# A nanobody against a DUF6953 family protein from Frigoribacterium

Target, a DUF6953 family protein from an unclassified Frigoribacterium (possibly one domain of it): MTTAQDIAHWLLEQIQDNGQRRTYQERIVRIIRNDFGEAWSYRNQNGNWAIDRTILREFGKLKSDHLIWDRSDQSWRIVTDDQLDLIRQREERSKERRAAIKVAGEARIAALTDTERAALQARKGEAAARRAKYRADRAVE

Starting nanobody (VHH): QVQLVESGGALVQPGGSLRLSCAASGFISSINSMRWYRQAPGKEREWVAGMGKNPSYKSYEDSVKGRFTISRDDARNTVYLQMNSLKPEDTAVYYCNVFRGGIYWGQGTQVTVSS

Predicted structure:
Amino acid sequence: MTTAQDIAHWLLEQIQDNGQRRTYQERIVRIIRNDFGEAWSYRNQNGNWAIDRTILREFGKLKSDHLIWDRSDQSWRIVTDDQLDLIRQREERSKERRAAIKVAGEARIAALTDTERAALQARKGEAAARRAKYRADRAVE
Amino acid sequence: QVQLVESGGALVQPGGSLRLSCAASGFISSINSMRWYRQAPGKEREWVAGMGKNPSYKSYEDSVKGRFTISRDDARNTVYLQMNSLKPEDTAVYYCNVFRGGIYWGQGTQVTVSS
Repeated sequence: MTTAQDIAHWLLEQIQDNGQRRTYQERIVRIIRNDFGEAWSYRNQNGNWAIDRTILREFGKLKSDHLIWDRSDQSWRIVTDDQLDLIRQREERSKERRAAIKVAGEARIAALTDTERAALQARKGEAAARRAKYRADRAVE
Repeated sequence: QVQLVESGGALVQPGGSLRLSCAASGFISSINSMRWYRQAPGKEREWVAGMGKNPSYKSYEDSVKGRFTISRDDARNTVYLQMNSLKPEDTAVYYCNVFRGGIYWGQGTQVTVSS
């Protein structure tokens, strides 16, 4: 009997066989549906076929740092040590940029006059009201 | 129809070594990916090792890393599991498993590690 763990190991092997070439999730889910059965897939919120979550849970236990998921084209690939270092450096610079923006924003708020502070609070309340209306509208649907 | 035959299981003392073989028949071409599983008495079958066609990538369960080596001979459609430094905990029926348009299992070979 085929288990989610069996399919997860199979998936890892497909990615490893491709190496640095991309393995697209769309192709993988088609093979899973055809060769292992349609029960190992579901329709996600976007209407696309997705791999059963128990398979992905088992697969997550098998992944290494060198196995990269690319959200932009929904693919996996194996990267070299140099490529992994570049990915980590890019992520670190992005984190540092966001932290710097946060610090600068906090400094601007700290420097506000009483009048400016009151205006900011009013804007925050308006934004919160818009978010609450959006959530309420979705709940009625 | 694919048929798989495991062999090489035996009784050995702790610290001993065995080499298991899994011969595939009924294939027109080489096996794409292959795995070893084992099942000890009263336990669920567990994955042990696996590899695809790229020999640079071999995977092992944590408790066998450094002791077991998976390999393949594509000319003979055969997969091997070299088991070194065997422990009583390695006692199980060992199964090979291949994928080719589906998952195929062998009948298993018994490995017993005992004094």

The site was mostly helical. One stretch of target helix presented D6, H9, W10, E13, Q16 and D17, with D35 and F36 from another helical segment and I78 from a strand nearby. Residues are numbered sequentially along each chain, without an antibody numbering scheme.

In the starting complex, the binder's CDR1 met target E13 through a hydrogen bond from S33 and a salt bridge from R35. In CDR2, K53 and N54 made backbone hydrogen bonds to target D17, while Y57 rested against target Q16 and I78. In CDR3, F99 lay against target W10, D35 and F36, and I103 also touched F36. From the framework, Y37 hydrogen-bonded to target D6 and W47 leaned on target H9.

Nothing was measured in a laboratory: every structure and every outcome came from computational prediction. Each design was built on, and compared with, the best one so far, called the working design.

## Design 1: Y57Q+S59Y+F99H

With Y57Q+S59Y+F99H, the modelled interface deteriorated. The binder could not be placed reliably, so its new contacts were unknown. Glutamine removed the ring beside target Q16 and I78, tyrosine added bulk where serine had grazed target L12 and Q16, and histidine offered target W10 and F36 a smaller, more polar ring. Any of these could have contributed, and the starting nanobody remained the working design.

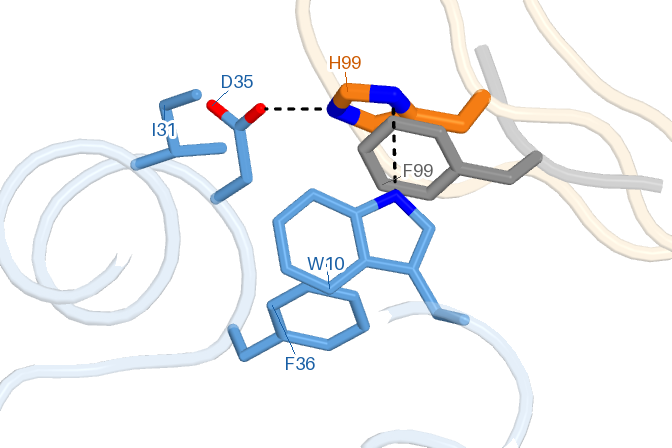
F99H near target W10, I31, D35 and F36, with the old side chain in gray, the new one in orange and target residues in blue. Only one of the repeated predictions is pictured each time, with dashes for its possible hydrogen bonds; only those that persist from model to model count as bonds in the text.

## Design 2: S33Y+Y57F+F99P

The combination S33Y+Y57F+F99P made the modelled interface deteriorate sharply, leaving no dependable binding arrangement. A large ring replaced the serine bonded to target E13, binder position 57 lost its hydroxyl, and proline removed the aromatic surface facing target W10 and F36. Proline also restricts the backbone and may have reshaped CDR3, but the effects could not be separated.

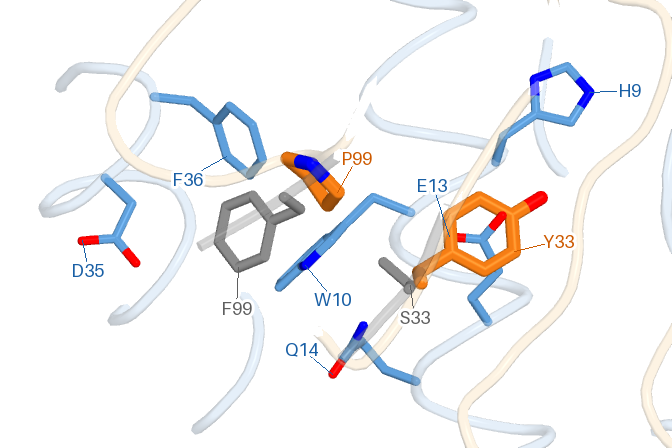
S33Y and F99P, laid onto the earlier design's pose, with target H9, W10, E13, Q14, D35 and F36.

## Design 3: S33D

S33D alone caused a large deterioration of the modelled interface. Binder S33 had touched and hydrogen-bonded to target E13, whereas the mutant's position was uncertain. A serine hydroxyl can donate a hydrogen bond to a carboxylate. Aspartate normally cannot, and its negative charge probably repelled the glutamate as well.

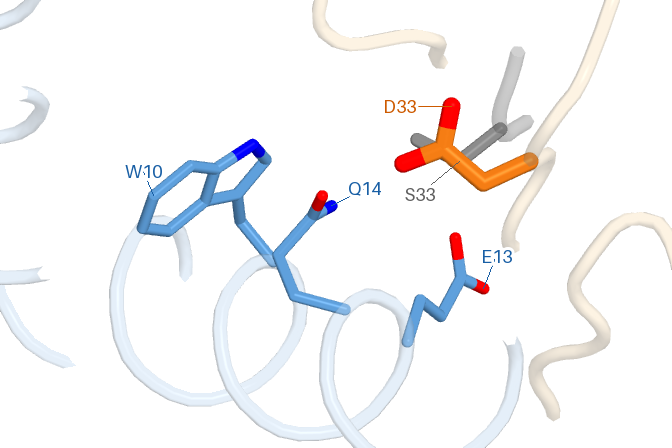
S33D beside target W10, E13 and Q14.

## Design 4: Y57F

The modelled interface deteriorated under Y57F. The CDR2 tyrosine had lain against target Q16 and I78, and phenylalanine kept the ring, yet no trustworthy complex emerged. The hydroxyl may have suited this partly polar edge or helped shape the loop. It had shown no hydrogen bond to the target, so the contacts did not explain the loss.

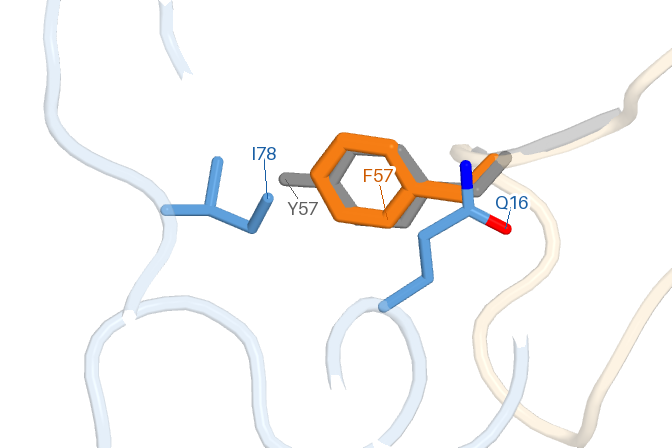
Y57F with target Q16 and I78.

## Design 5: S33K+M51Y+F99Y

S33K+M51Y+F99Y led to a deterioration of the modelled interface, and the binder's placement became doubtful. Lysine complemented target E13 in charge but was much longer than the serine bonded there. Binder M51, which had only skimmed E13, became a rigid ring, and the ring facing target W10, D35 and F36 gained a hydroxyl. The result spoke only for the combination.

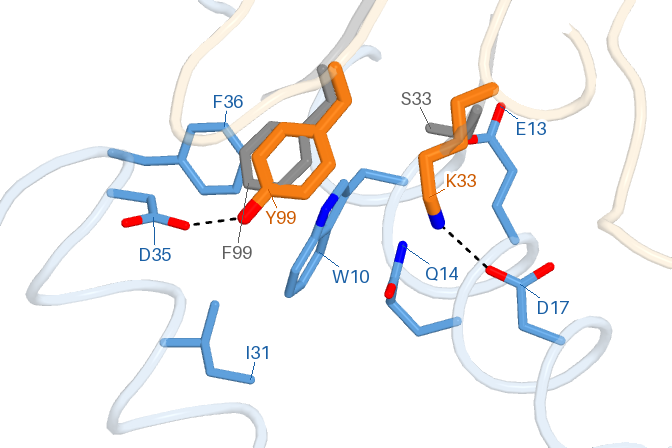
F99Y and S33K among target W10, E13, Q14, D17, I31, D35 and F36.

## Design 6: K53R

K53R left the modelled interface essentially unchanged. Binder R53 made a backbone hydrogen bond to target D17, just as lysine had. A main-chain contact, together with the conserved positive charge, plausibly made this position indifferent to the exchange. The working design kept K53.

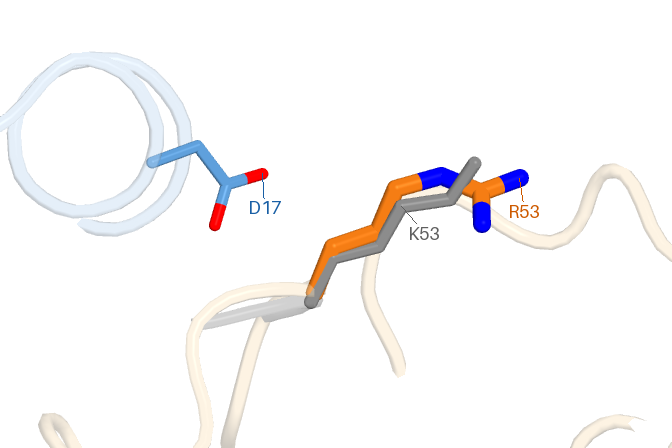
K53R next to target D17.

## Design 7: G102R

After G102R, the modelled interface deteriorated. The CDR3 glycine had brushed target D35, but arginine formed no lasting contact with the target, despite the acidic neighbour. Glycine allows backbone angles that other residues resist, so the loop may have lost a useful shape without gaining a salt bridge.

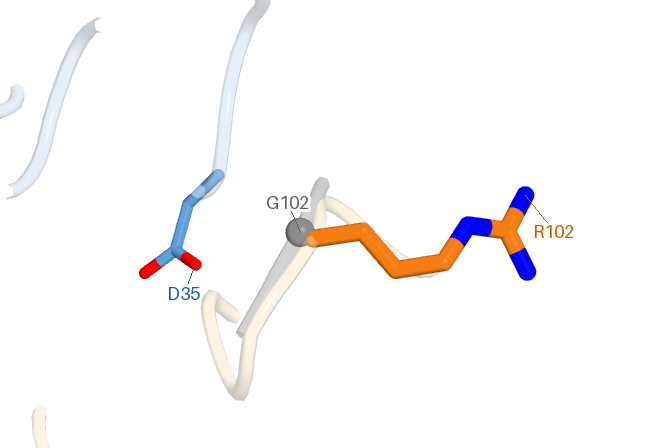
G102R and target D35.

## Design 8: S59F

A steep deterioration of the modelled interface followed S59F. The CDR2 serine had been in faint contact with target L12 and Q16, and with phenylalanine the complex could not be modelled with confidence. The ring may have been too large for the space beside the helix, which would also fit design 1, where tyrosine occupied this position.

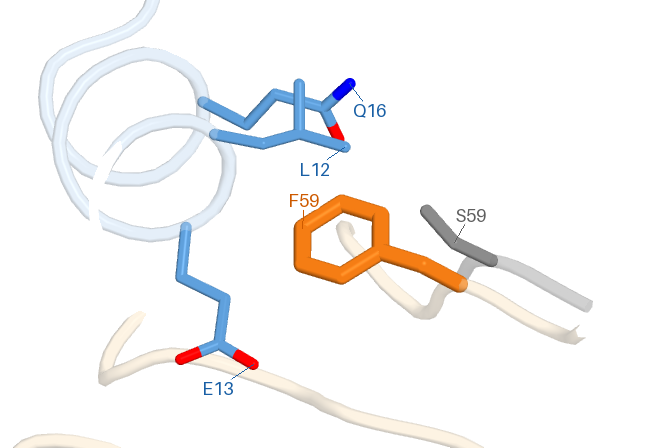
S59F near target L12, E13 and Q16.

## Design 9: S33K+R35L+G101V

For S33K+R35L+G101V, the modelled interface deteriorated severely and no reliable arrangement was found. Both binder residues that had bonded to target E13 were replaced, and leucine could not reproduce the salt bridge of arginine. Valine also put a branched side chain on a CDR3 glycine at the edge of target D35. Disruption around E13 was a likely cause, though not an isolated one.

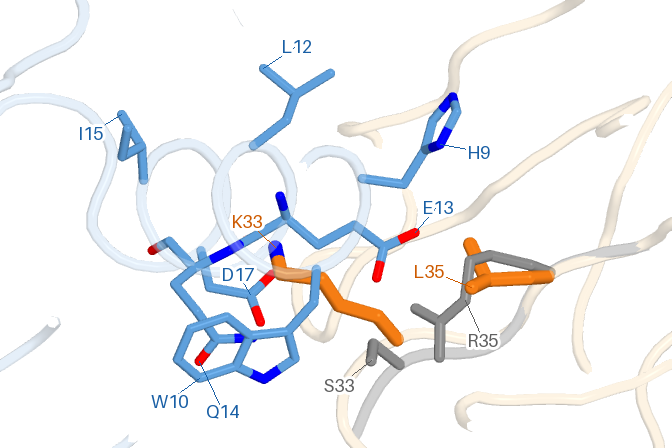
S33K and R35L, laid onto the earlier design's pose, with target H9, W10, L12, E13, Q14, I15 and D17.

## Design 10: S33N+G50V+F99W

S33N+G50V+F99W also made the modelled interface deteriorate greatly, with no credible placement of the binder. Every mutation added volume: asparagine at the hydrogen bond to target E13, valine where glycine had just reached E13, and tryptophan against target W10, D35 and F36. Crowding was a reasonable explanation, but it could not be assigned to one residue.

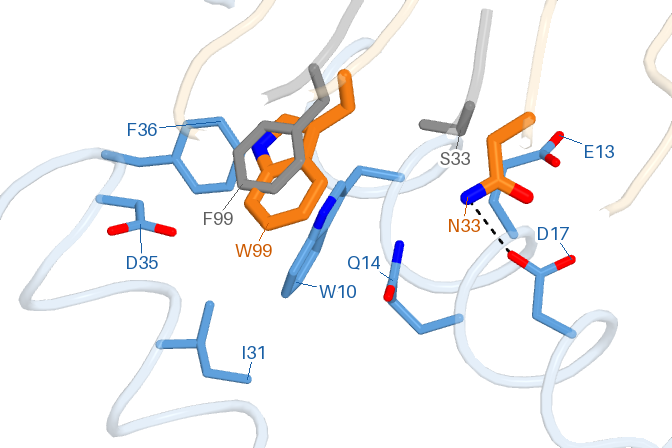
F99W and S33N with target W10, E13, Q14, D17, I31, D35 and F36.

## Design 11: R35S

The modelled interface deteriorated drastically with R35S. Binder R35 had lain against target E13 and formed a salt bridge with it, while the serine mutant had no well-defined binding mode. Serine has neither the reach nor the charge of arginine. As a single mutation, it gave good grounds to infer that this ion pair anchored the predicted complex.

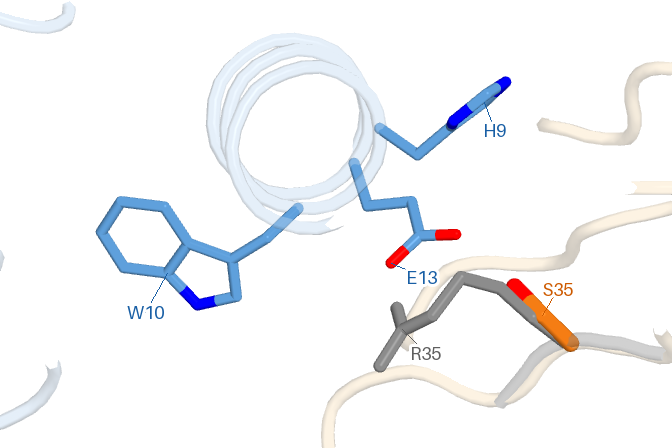
R35S, laid onto the earlier design's pose, with target H9, W10 and E13.

## Design 12: R35H+Y57F+I103K

R35H+Y57F+I103K produced another large deterioration of the modelled interface, again without a dependable complex. Histidine, shorter than arginine and mostly neutral, was a poor prospect for the salt bridge to target E13. Y57F had already been unfavourable alone, and lysine brought a charge to where isoleucine had touched the nonpolar target F36. Their individual shares were unknown.

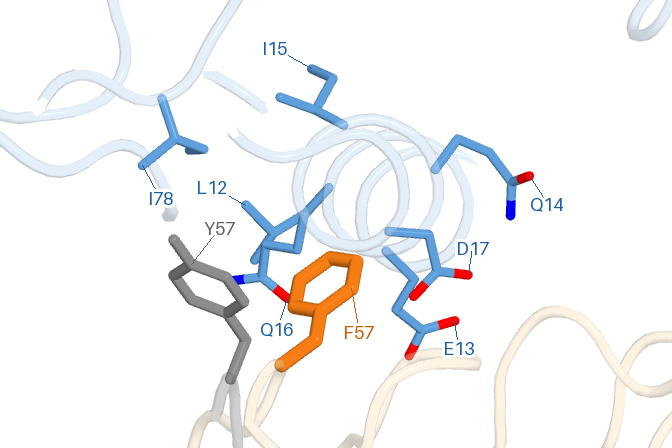
Y57F, laid onto the earlier design's pose, with target L12, E13, Q14, I15, Q16, D17 and I78.

## Design 13: F99Y

With F99Y, the modelled interface improved greatly. Binder Y99 kept the phenylalanine's contacts with target W10, D35 and F36 and added a hydrogen bond to D35. Tyrosine appeared to suit both sides of this patch, offering a ring to the aromatic residues and a hydroxyl to the acid. The deterioration in design 5 therefore probably came from the accompanying mutations. The F99Y mutant became the working design.

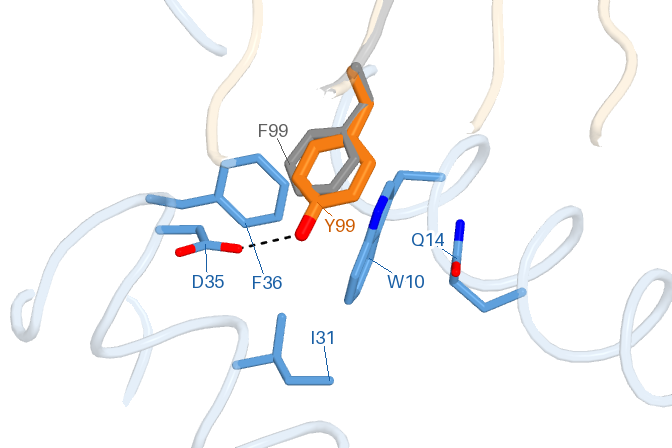
F99Y with target W10, Q14, I31, D35 and F36.

## Design 14: I103F

I103F, added to that background, improved the modelled interface. In the working design, binder I103 had touched target D6 and F36. Phenylalanine kept these contacts and also reached target T2, I7 and W10. Its broader, flat side chain seemed to cover more of the largely nonpolar surface shared with binder Y99. The mutation was carried forward.

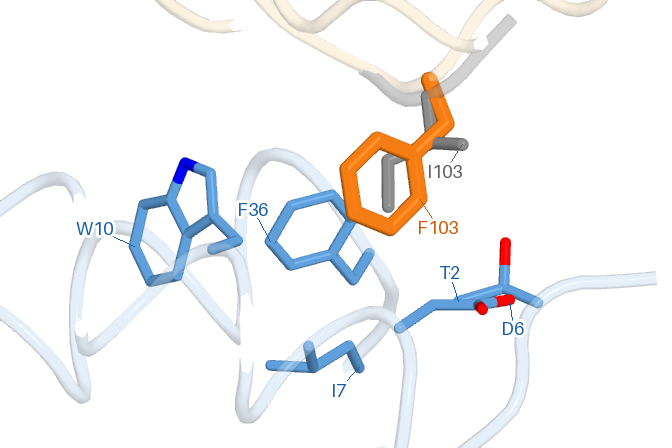
I103F against target T2, D6, I7, W10 and F36.

## Design 15: M34A+R100Y+G101H

The modelled interface improved with M34A+R100Y+G101H. The contacts did not show why. Binder position 34 stayed marginal to target E13, position 101 stayed marginal to target D35, and position 100 had no persistent partner before or after. An indirect effect on loop shape was possible, but no single mutation could be credited. All three entered the working design.

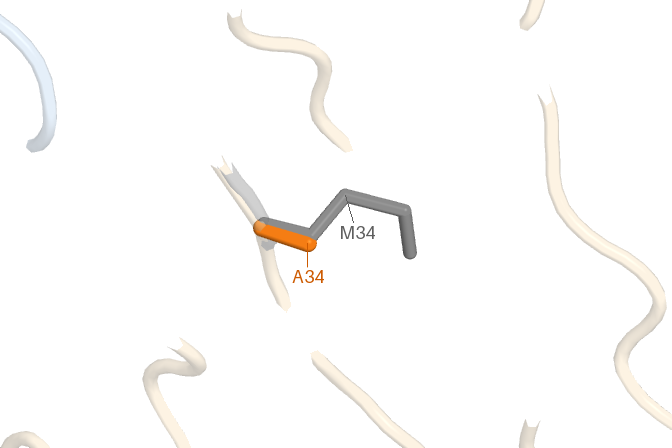
M34A, with no target residue close enough to be drawn.

## Design 16: G50R

G50R made the modelled interface deteriorate. Where the CDR2 glycine had scarcely met target E13, arginine hydrogen-bonded to target H9 and Q16 and pressed against H9, L12 and E13. These new contacts did not account for the outcome. The long side chain may have crowded the helix or disturbed the neighbouring binder R35, and the working design retained glycine.

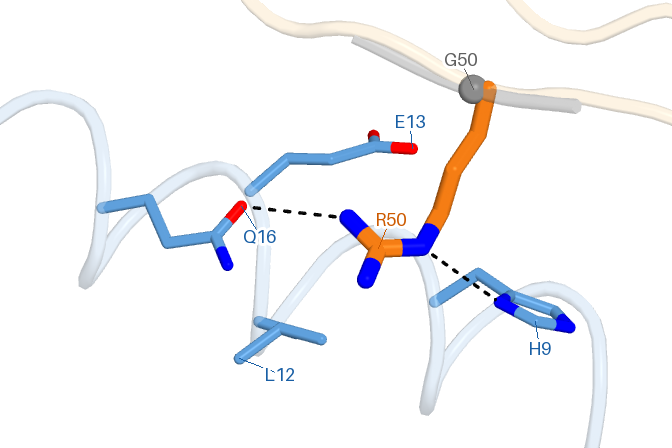
G50R with target H9, L12, E13 and Q16.

## Design 17: A34V

The modelled interface held about level after A34V. Like alanine, valine at this CDR1 position made only glancing contact with target E13. This side chain usually points into the nanobody core, which may explain why a modest size change mattered little. A34 was kept.

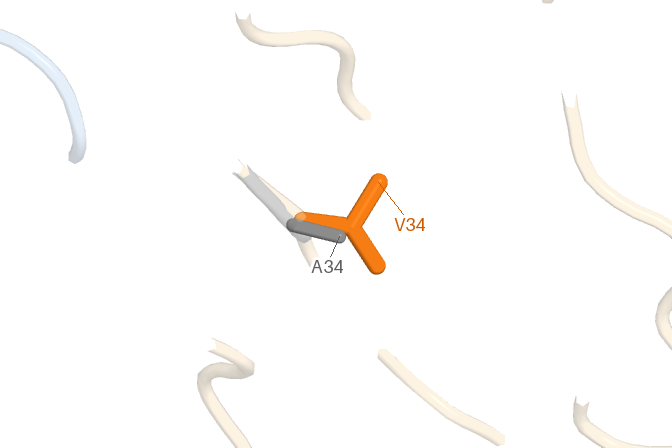
A34V, with no target residue near enough to appear.

## Design 18: A34M+Y100D+F103I

Under A34M+Y100D+F103I, the modelled interface deteriorated. Restoring binder I103 preserved contact with target F36 but lost T2, D6, I7 and W10. Binder M34 remained peripheral to target E13, and D100, like the tyrosine before it, found no stable partner. The shrunken contact at 103 was the clearest explanation and agreed with design 14, although the other mutations may have contributed. None was retained.

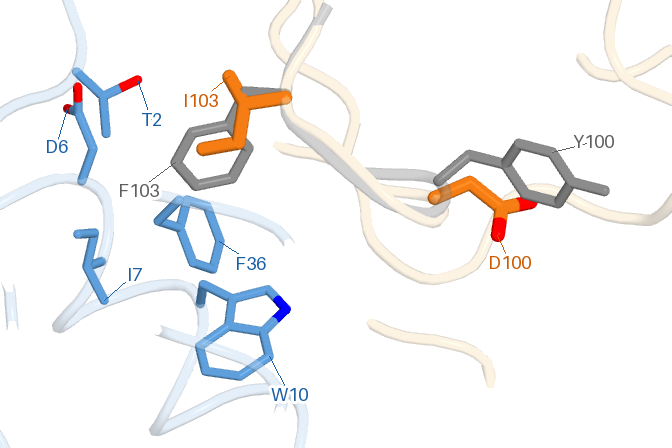
F103I and Y100D with target T2, D6, I7, W10 and F36.

## The resulting nanobody

The best was design 15, carrying M34A+F99Y+R100Y+G101H+I103F: QVQLVESGGALVQPGGSLRLSCAASGFISSINSARWYRQAPGKEREWVAGMGKNPSYKSYEDSVKGRFTISRDDARNTVYLQMNSLKPEDTAVYYCNVYYHGFYWGQGTQVTVSS

Its modelled interface was greatly improved over the start and was predicted with confidence. Alongside the contacts of Y99 and F103, it retained the hydrogen bonds and salt bridge to target D6, E13 and D17. It also showed a hydrogen bond from binder N32 to target Q14 and a salt bridge from framework R45 to target D6.

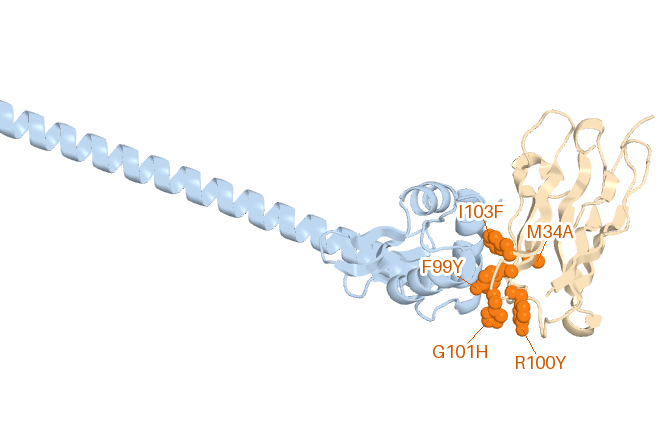
The whole final complex, with the target in pale blue, the binder in pale orange and side chains that differ from the start as orange spheres.

## What this target wants from a binder

The predictions favoured a small hydrogen-bond donor at binder position 33 and a long, positive side chain at 35, with serine and arginine together holding target E13. In CDR3, they favoured tyrosine at 99, to lie against target W10 and F36 while bonding to D35, and phenylalanine at 103, to extend across target T2, D6, I7, W10 and F36. Tyrosine was preferred to phenylalanine at 57, beside target Q16, while lysine and arginine served equally at 53. Framework Y37, R45 and W47 completed the modelled contact with target D6 and H9, but were never varied.

The predictions disfavoured an acid at binder position 33, loss of the arginine at 35, a bulky ring at 59, and arginine in place of glycine at 50 or 102. Although the site was acidic, added positive charge was not enough to improve it. The clearest predicted gains came from preserving the polar anchor at target E13 and fitting aromatic side chains to the patch around target W10 and F36.